The target is the PAH domain of human paired amphipathic helix protein Sin3a.

Target sequence: QRLKVEDALSYLDQVKLQFGSQPQVYNDFLDIMKEFKSQSIDTPGVISRVSQLFKGHPDLIMGFNTFLPPG

Starting nanobody, numbered sequentially rather than by an antibody scheme: QVQLVETGGGLVQPGGSLRLSCTASGFLIKYNIMRWVRQAPGKGLEWLSGIQVELDLITYADSVKGRFTISRDNAKNTLYLQMNSLQPDDTAVYFCAALVFGGGGGGGGGGARTYWGQGTQVTVSS

All structures and changes in binding come from a computational model of the interface, not from measurement.

## Trial 1

With Leu99Phe and Phe101Asn in CDR3, engagement with the target is predicted to fade. In the starting binder, Leu99 rests against target Asp13, Lys16 and Leu17, while Phe101 covers target Lys16, Gly20, Pro23 and Tyr26. The variant cannot be placed reliably, so its contacts offer no explanation. The starting sequence remains the working design.

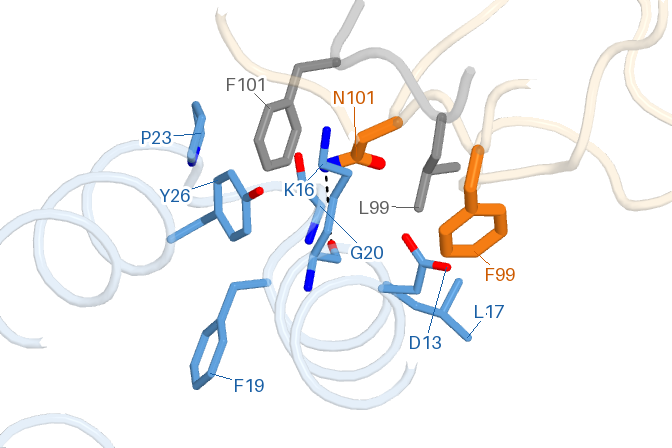
Leu99Phe and Phe101Asn near target Asp13, Lys16 and Tyr26, with old side chains gray, new ones orange and target residues blue. The close-ups each come from a single predicted structure, whose polar contacts are dashed; only those that persist from model to model count as bonds in the text.

## Trial 2

The binder bearing Glu54Tyr in CDR2 is predicted to outperform the working design. Glutamate forms a salt bridge with target Lys34. Tyrosine instead lies against target Leu30 and Lys34, hydrogen-bonds to Asp31 and makes a backbone hydrogen bond to Lys34. A ring with a polar tip probably suits this partly nonpolar helix face better than a carboxylate does. The edit is kept.

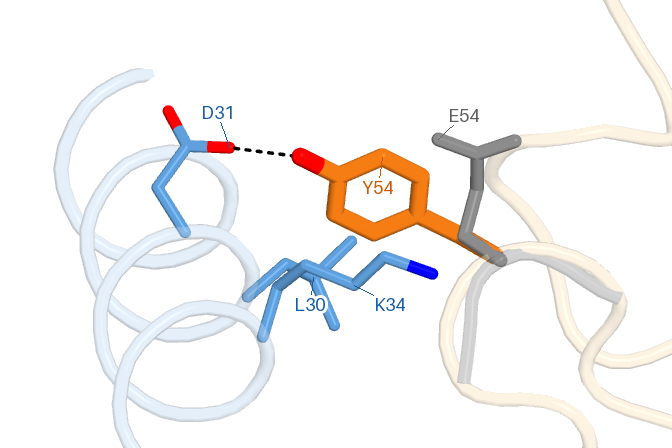
Glu54Tyr with target Leu30, Asp31 and Lys34.

## Trial 3

According to the model, Leu99Asp with Ala112Asp in CDR3 likely diminishes binding. Binder Asp99 retains contact with target Lys16, but gives up leucine's packing on Asp13 and Leu17 and brings a negative charge close to Asp13. Binder residue 112 shifts from target Lys16 to Leu17. Repulsion and lost nonpolar contact are plausible causes, and both edits are dropped.

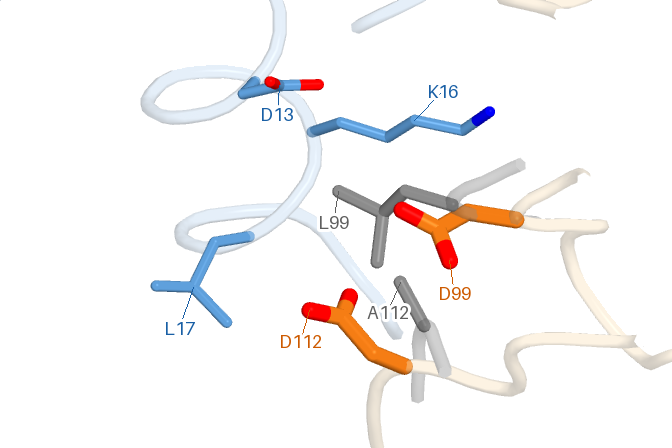
Leu99Asp and Ala112Asp with target Asp13, Lys16 and Leu17.

## Trial 4

Within the binder, Arg35Phe in CDR1 with Tyr54Trp and Leu55Trp in CDR2 sharply decreases predicted affinity. The edits remove a salt bridge from binder Arg35 to target Asp13 and enlarge both side chains that meet target Leu30 and Lys34. No dependable complex emerges, so lost charge pairing and crowding remain conjectures. None is retained.

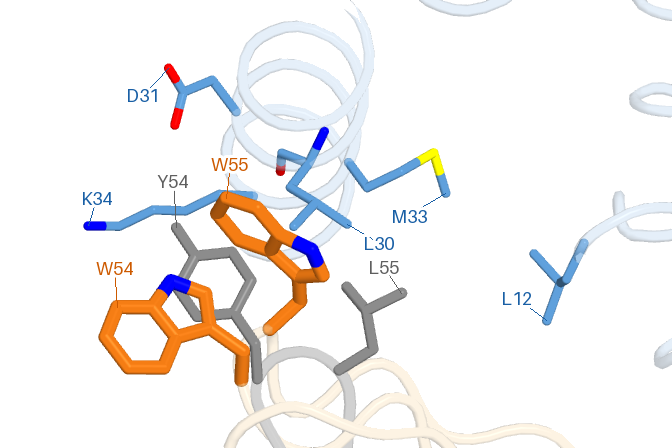
Tyr54Trp and Leu55Trp with target Leu12, Leu30, Asp31, Met33 and Lys34.

## Trial 5

Following Leu55Tyr, the binder is expected to hold the target less tightly. Leucine sits among target Leu12, Leu30, Met33 and Lys34. Tyrosine gains a hydrogen bond to the Leu30 backbone but leaves Lys34, and neighboring binder Tyr54 loses its hydrogen bonds to target Asp31 and Lys34. The larger ring may disturb its neighbor, and leucine stays.

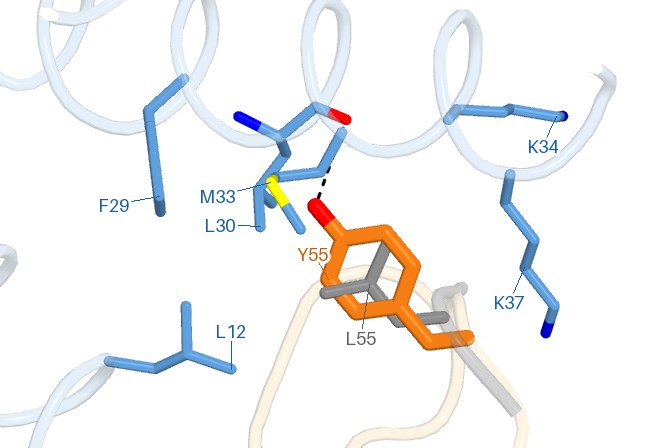
Leu55Tyr with target Leu12, Leu30, Met33 and Lys34.

## Trial 6

Modelled engagement weakens for the variant combining Tyr54Glu, Leu57Ile and Phe101Tyr. Binder residue 57 touches target Leu9 either way, and Tyr101 adds hydrogen bonds to the target backbone at Lys16 and Phe19. Binder Glu54, however, trades tyrosine's packing and hydrogen bonds for a salt bridge to target Lys34, which probably outweighs any gain. The working design is unchanged.

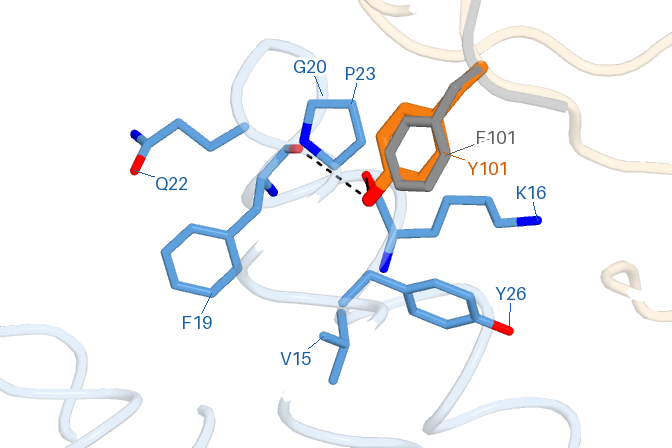
Phe101Tyr with target Lys16, Phe19, Gly20, Pro23 and Tyr26.

## Trial 7

The binder bearing only Tyr54Glu and Phe101Tyr also underperforms the working design in the model. Its Tyr101 again bonds to the backbone of target Lys16 and Phe19, and its Glu54 again pairs with target Lys34. A decline therefore does not require Leu57Ile, and the added hydroxyl does not appear to compensate for losing binder Tyr54. Neither edit is kept.

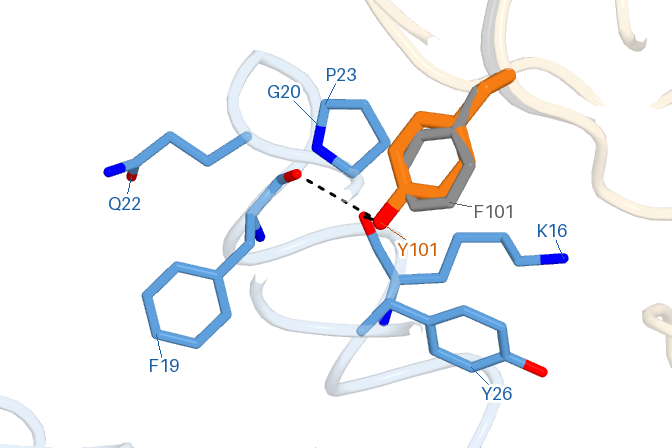
Phe101Tyr beside target Lys16, Phe19, Gln22 and Tyr26.

## Trial 8

The model indicates that Gly110Tyr with Ala112Asp, both in CDR3, likely reduces binding. The glycine only grazes target Gly20, and the tyrosine replacing it finds no lasting partner. Aspartate loosens alanine's contact with target Lys16 without forming a salt bridge. New binder contacts with target Gln1 and Leu3 apparently do not make up the difference, and the pair is discarded.

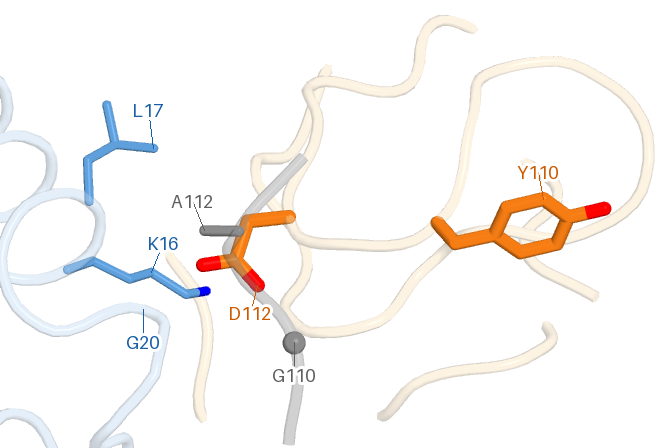
Gly110Tyr and Ala112Asp with target Lys16, Leu17 and Gly20.

## Trial 9

Together, Gln52Leu in CDR2 and Phe101Asn in CDR3 increase the binder's predicted affinity. Both glutamine and leucine make only glancing contact with target Leu9, Leu12, Tyr26 and Leu30. Binder Asn101 keeps target Lys16 and Pro23 but releases Gly20 and Tyr26. These contacts do not explain the gain. Leucine may better suit its nonpolar surroundings, but neither edit is tested alone. Both enter the working design.

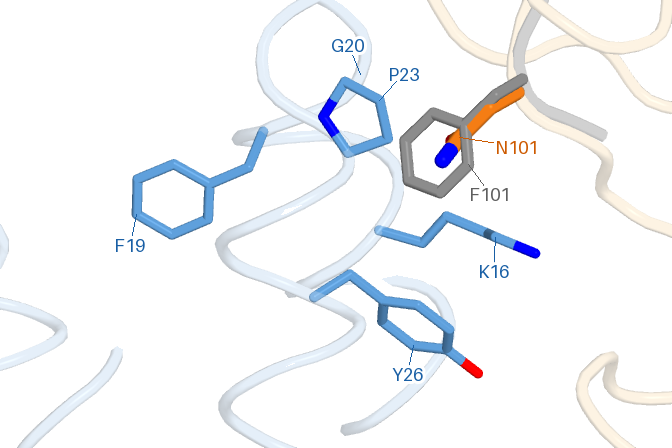
Phe101Asn with target Lys16, Gly20, Pro23 and Tyr26.

## Trial 10

After Leu99Phe alone, the binder is expected to bind less tightly. Phenylalanine meets the same target residues as leucine, Asp13, Lys16 and Leu17, and preserves the backbone hydrogen bond to Lys16. The extra bulk reaches no new partner, though the contacts give no clear reason for a loss. Leucine is retained.

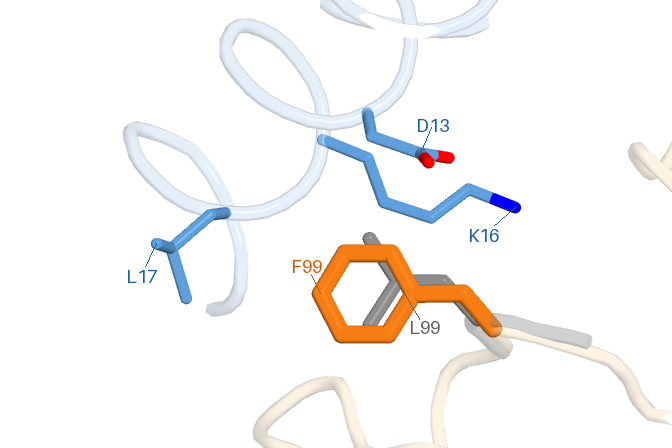
Leu99Phe with target Asp13, Lys16 and Leu17.

## Trial 11

The Thr59Asn variant's predicted engagement remains about steady. In the working design, this CDR2 threonine hydrogen-bonds to target Asp7 and touches Asp7 and Leu9. Asparagine instead touches target Val5 and Glu6 and hydrogen-bonds to Glu6. One small polar contact seems to replace another of similar value, and the edit is not adopted.

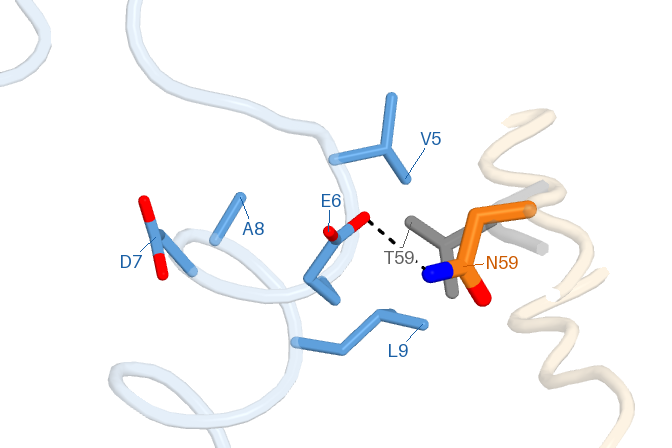
Thr59Asn with target Val5, Glu6, Asp7 and Leu9.

## Trial 12

The binder bearing Tyr54Glu and Asn101Phe is predicted to fall short of the working design. Phenylalanine regains target Gly20 and Tyr26, while glutamate pairs with target Lys34 but loses Leu30 and Asp31. The result is consistent with the preference for tyrosine in trial 2, although either reversion could contribute. Both are set aside.

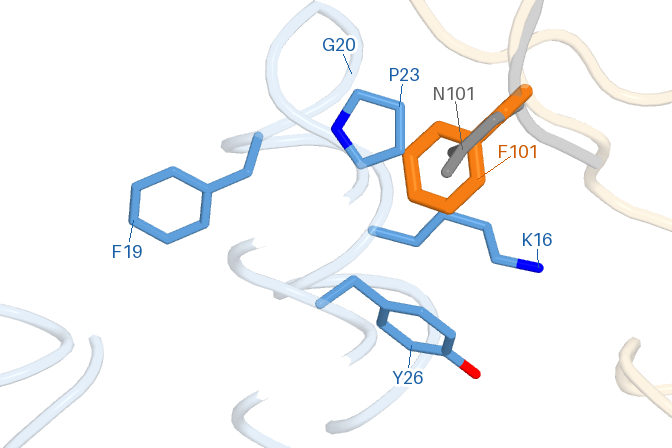
Asn101Phe with target Lys16, Gly20, Pro23 and Tyr26.

## Trial 13

By the model's account, Leu52Met with Tyr54Glu greatly diminishes binding. Methionine settles against target Leu12 and Leu30, which leucine only brushes. Meanwhile, binder Glu54 gives up target Leu30 and Asp31, and binder Leu57 moves from target Leu9 to Phe67. A rearranged CDR2 may compound the loss of tyrosine. The working design stands.

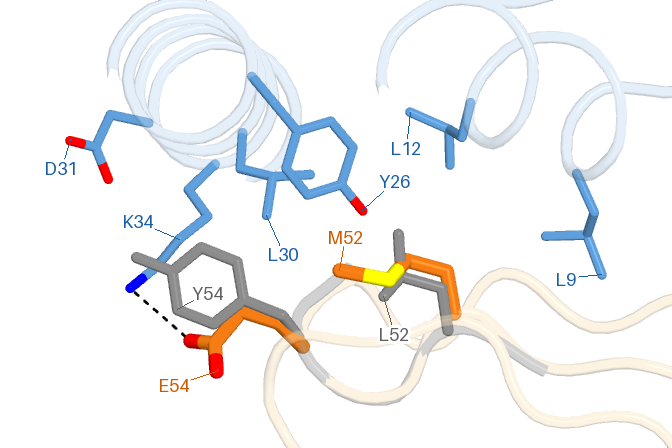
Leu52Met and Tyr54Glu with target Leu12, Leu30, Asp31 and Lys34.

## Trial 14

Within the binder, Leu55Ile decreases computed affinity. Leucine now rests on target Met33 and Lys34. Isoleucine keeps both and adds packing and a backbone hydrogen bond with target Lys37, so the contacts do not account for the decline. Branching nearer the backbone may fit this loop less well. The edit is dropped.

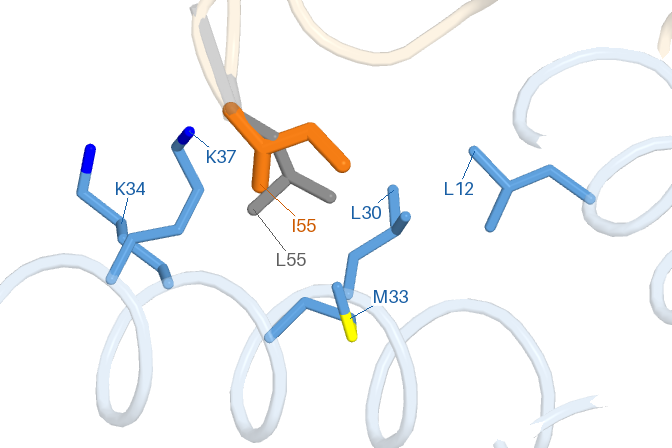
Leu55Ile with target Met33, Lys34 and Lys37.

## Trial 15

Following Tyr54Glu, Asn101Phe and Ala112Gly, the binder is expected to bind far less tightly. The model finds no trustworthy placement, so new contacts cannot be assessed. The only difference from trial 12 is the loss of an alanine that skims target Lys16, Leu17 and Gly20. Another glycine may further loosen the already glycine-rich CDR3. No edit is carried forward.

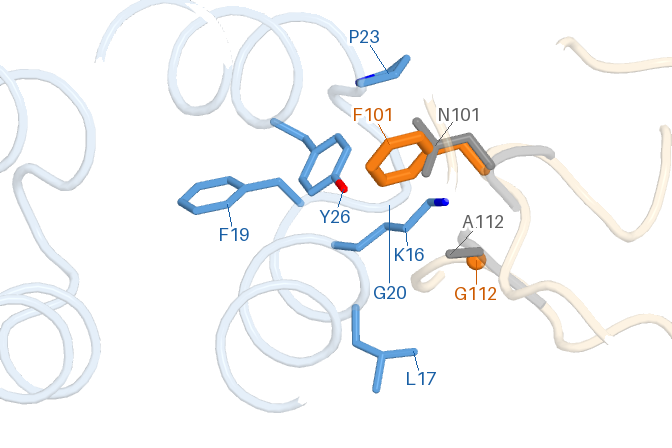
Asn101Phe and Ala112Gly with target Lys16, Leu17, Gly20 and Tyr26.

## Trial 16

With Tyr54Glu, Asn101Tyr and Ala112Val, predicted engagement fades. Binder Tyr101 hydrogen-bonds to the backbone of target Lys16 and Phe19, and valine meets target Lys16 and Leu17 more fully than alanine does. Binder Glu54 again lacks tyrosine's contacts with target Leu30 and Asp31, and the added CDR3 contacts seem unable to offset this. All three edits are rejected.

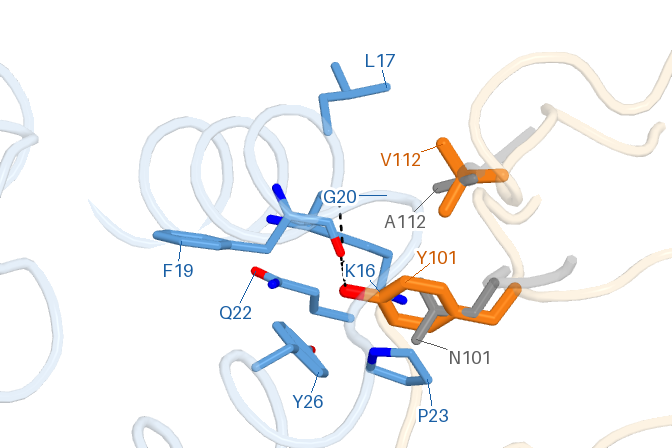
Asn101Tyr and Ala112Val with target Lys16, Leu17, Phe19 and Tyr26.

## Trial 17

The binder bearing Leu52Asp underperforms the working design by a wide margin in the model. Leucine lies at the edge of target Leu9, Leu12, Tyr26 and Leu30. Aspartate presses against Leu12 with no charged partner, and binder Tyr54 loses its backbone hydrogen bond to target Lys34. The likely cost is stripping water from a carboxylate beside a nonpolar surface. Leucine stays.

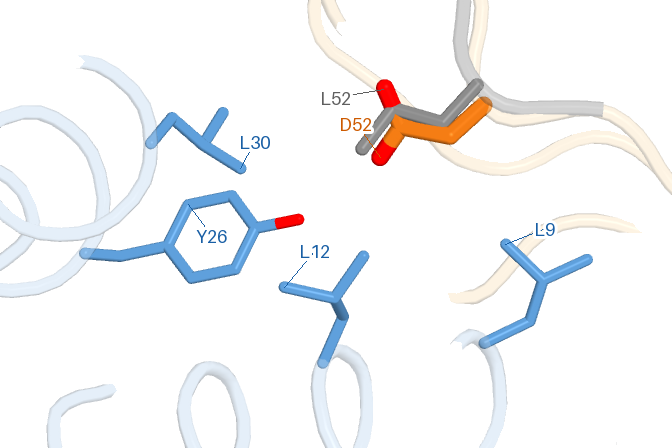
Leu52Asp with target Leu9, Leu12, Tyr26 and Leu30.

## Trial 18

The model suggests that Lys30Arg and Ile33Thr in CDR1, together with Leu99Phe, enhance binding. Threonine preserves isoleucine's contacts with target Leu9 and Leu12 and adds packing and a hydrogen bond with Asp13. Binder Phe99 keeps leucine's partners, while Arg30, replacing a lysine with no stable contact, approaches the like charge of target Lys34. Elsewhere, binder Tyr31 gains target Tyr26 and Leu30, and binder Asn101 bonds to the backbone of target Gly20.

Because Leu99Phe alone is unfavorable in trial 10, the threonine hydrogen bond is a plausible source of the gain, but no variant isolates it. All three edits join the working design.

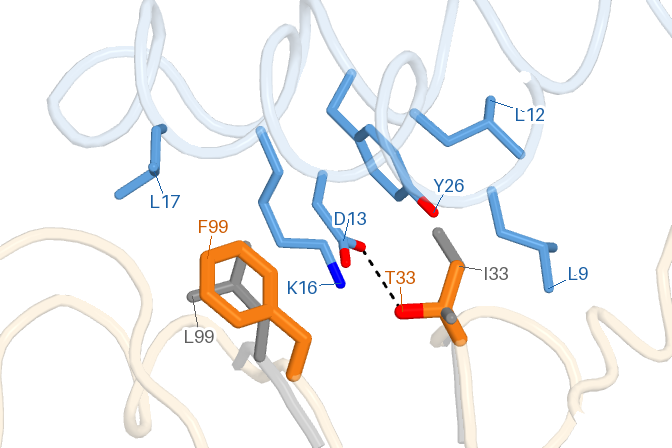
Ile33Thr and Leu99Phe with target Leu9, Leu12, Asp13, Lys16 and Leu17.

## Trial 19

In this updated binder, Leu55Tyr sharply decreases predicted affinity. Tyrosine adds target Leu30 to leucine's contacts with Met33, Lys34 and Lys37, but binder Tyr54 loses its backbone hydrogen bond to target Lys34, as in trial 5. In CDR3, Phe99 no longer packs against target Lys16, and Asn101 loses its bond to target Gly20. The ring may shift how the whole binder sits, and the edit is discarded.

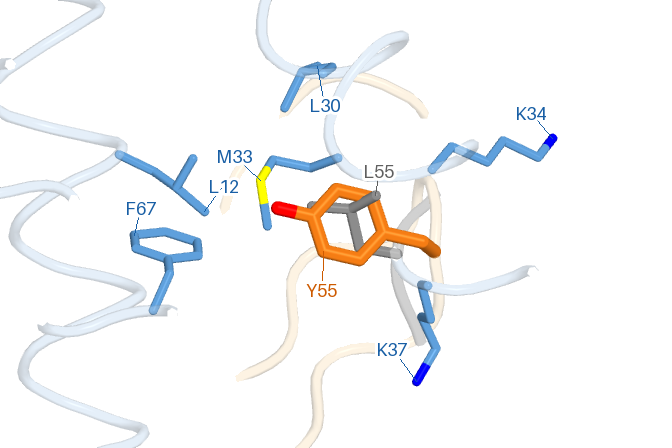
Leu55Tyr with target Leu30, Met33, Lys34 and Lys37.

## The resulting design

The best design comes from trial 18 and carries Lys30Arg, Ile33Thr, Gln52Leu, Glu54Tyr, Leu99Phe and Phe101Asn. Its predicted binding is far better than that of the start, with moderate confidence in the modelled interface.

Final sequence: QVQLVETGGGLVQPGGSLRLSCTASGFLIRYNTMRWVRQAPGKGLEWLSGILVYLDLITYADSVKGRFTISRDNAKNTLYLQMNSLQPDDTAVYFCAAFVNGGGGGGGGGGARTYWGQGTQVTVSS

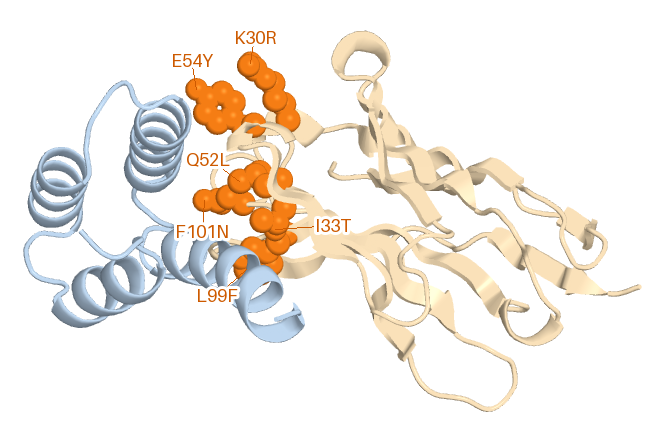
The final complex, with the target pale blue, the binder pale orange and side chains that differ from the start as orange spheres.

## What the target favors

The predictions most clearly favor tyrosine at binder position 54, where it combines packing and hydrogen bonding across target Leu30, Asp31 and Lys34. Beside it, they favor leucine at 55 against target Met33, Lys34 and Lys37, and leucine over aspartate at 52, near the target's nonpolar patch.

Support for the rest is less direct. In the best design, binder Thr33 and Arg35 offer a hydroxyl and a positive charge to target Asp13, with the arginine also reaching Glu6, and binder Leu57 covers target Leu9. Around target Lys16, the binder supplies a hydrogen bond from Asn32, a hydrophobic residue at 99 and a small alanine at 112. Binder Asn101 bonds to the nearby target backbone, although it and Phe99 appear in improvements only alongside other edits. Position 59 accepts threonine or asparagine.

The predictions disfavor aspartate at binder position 52, glutamate at 54, and tyrosine or isoleucine at 55. Combinations containing aspartate at 99 or 112, glycine at 112, or tryptophans at 54 and 55 with loss of Arg35 also fare poorly. Added contacts alone are an unreliable guide, especially when they come at the expense of the hydrogen bonds made by binder Tyr54.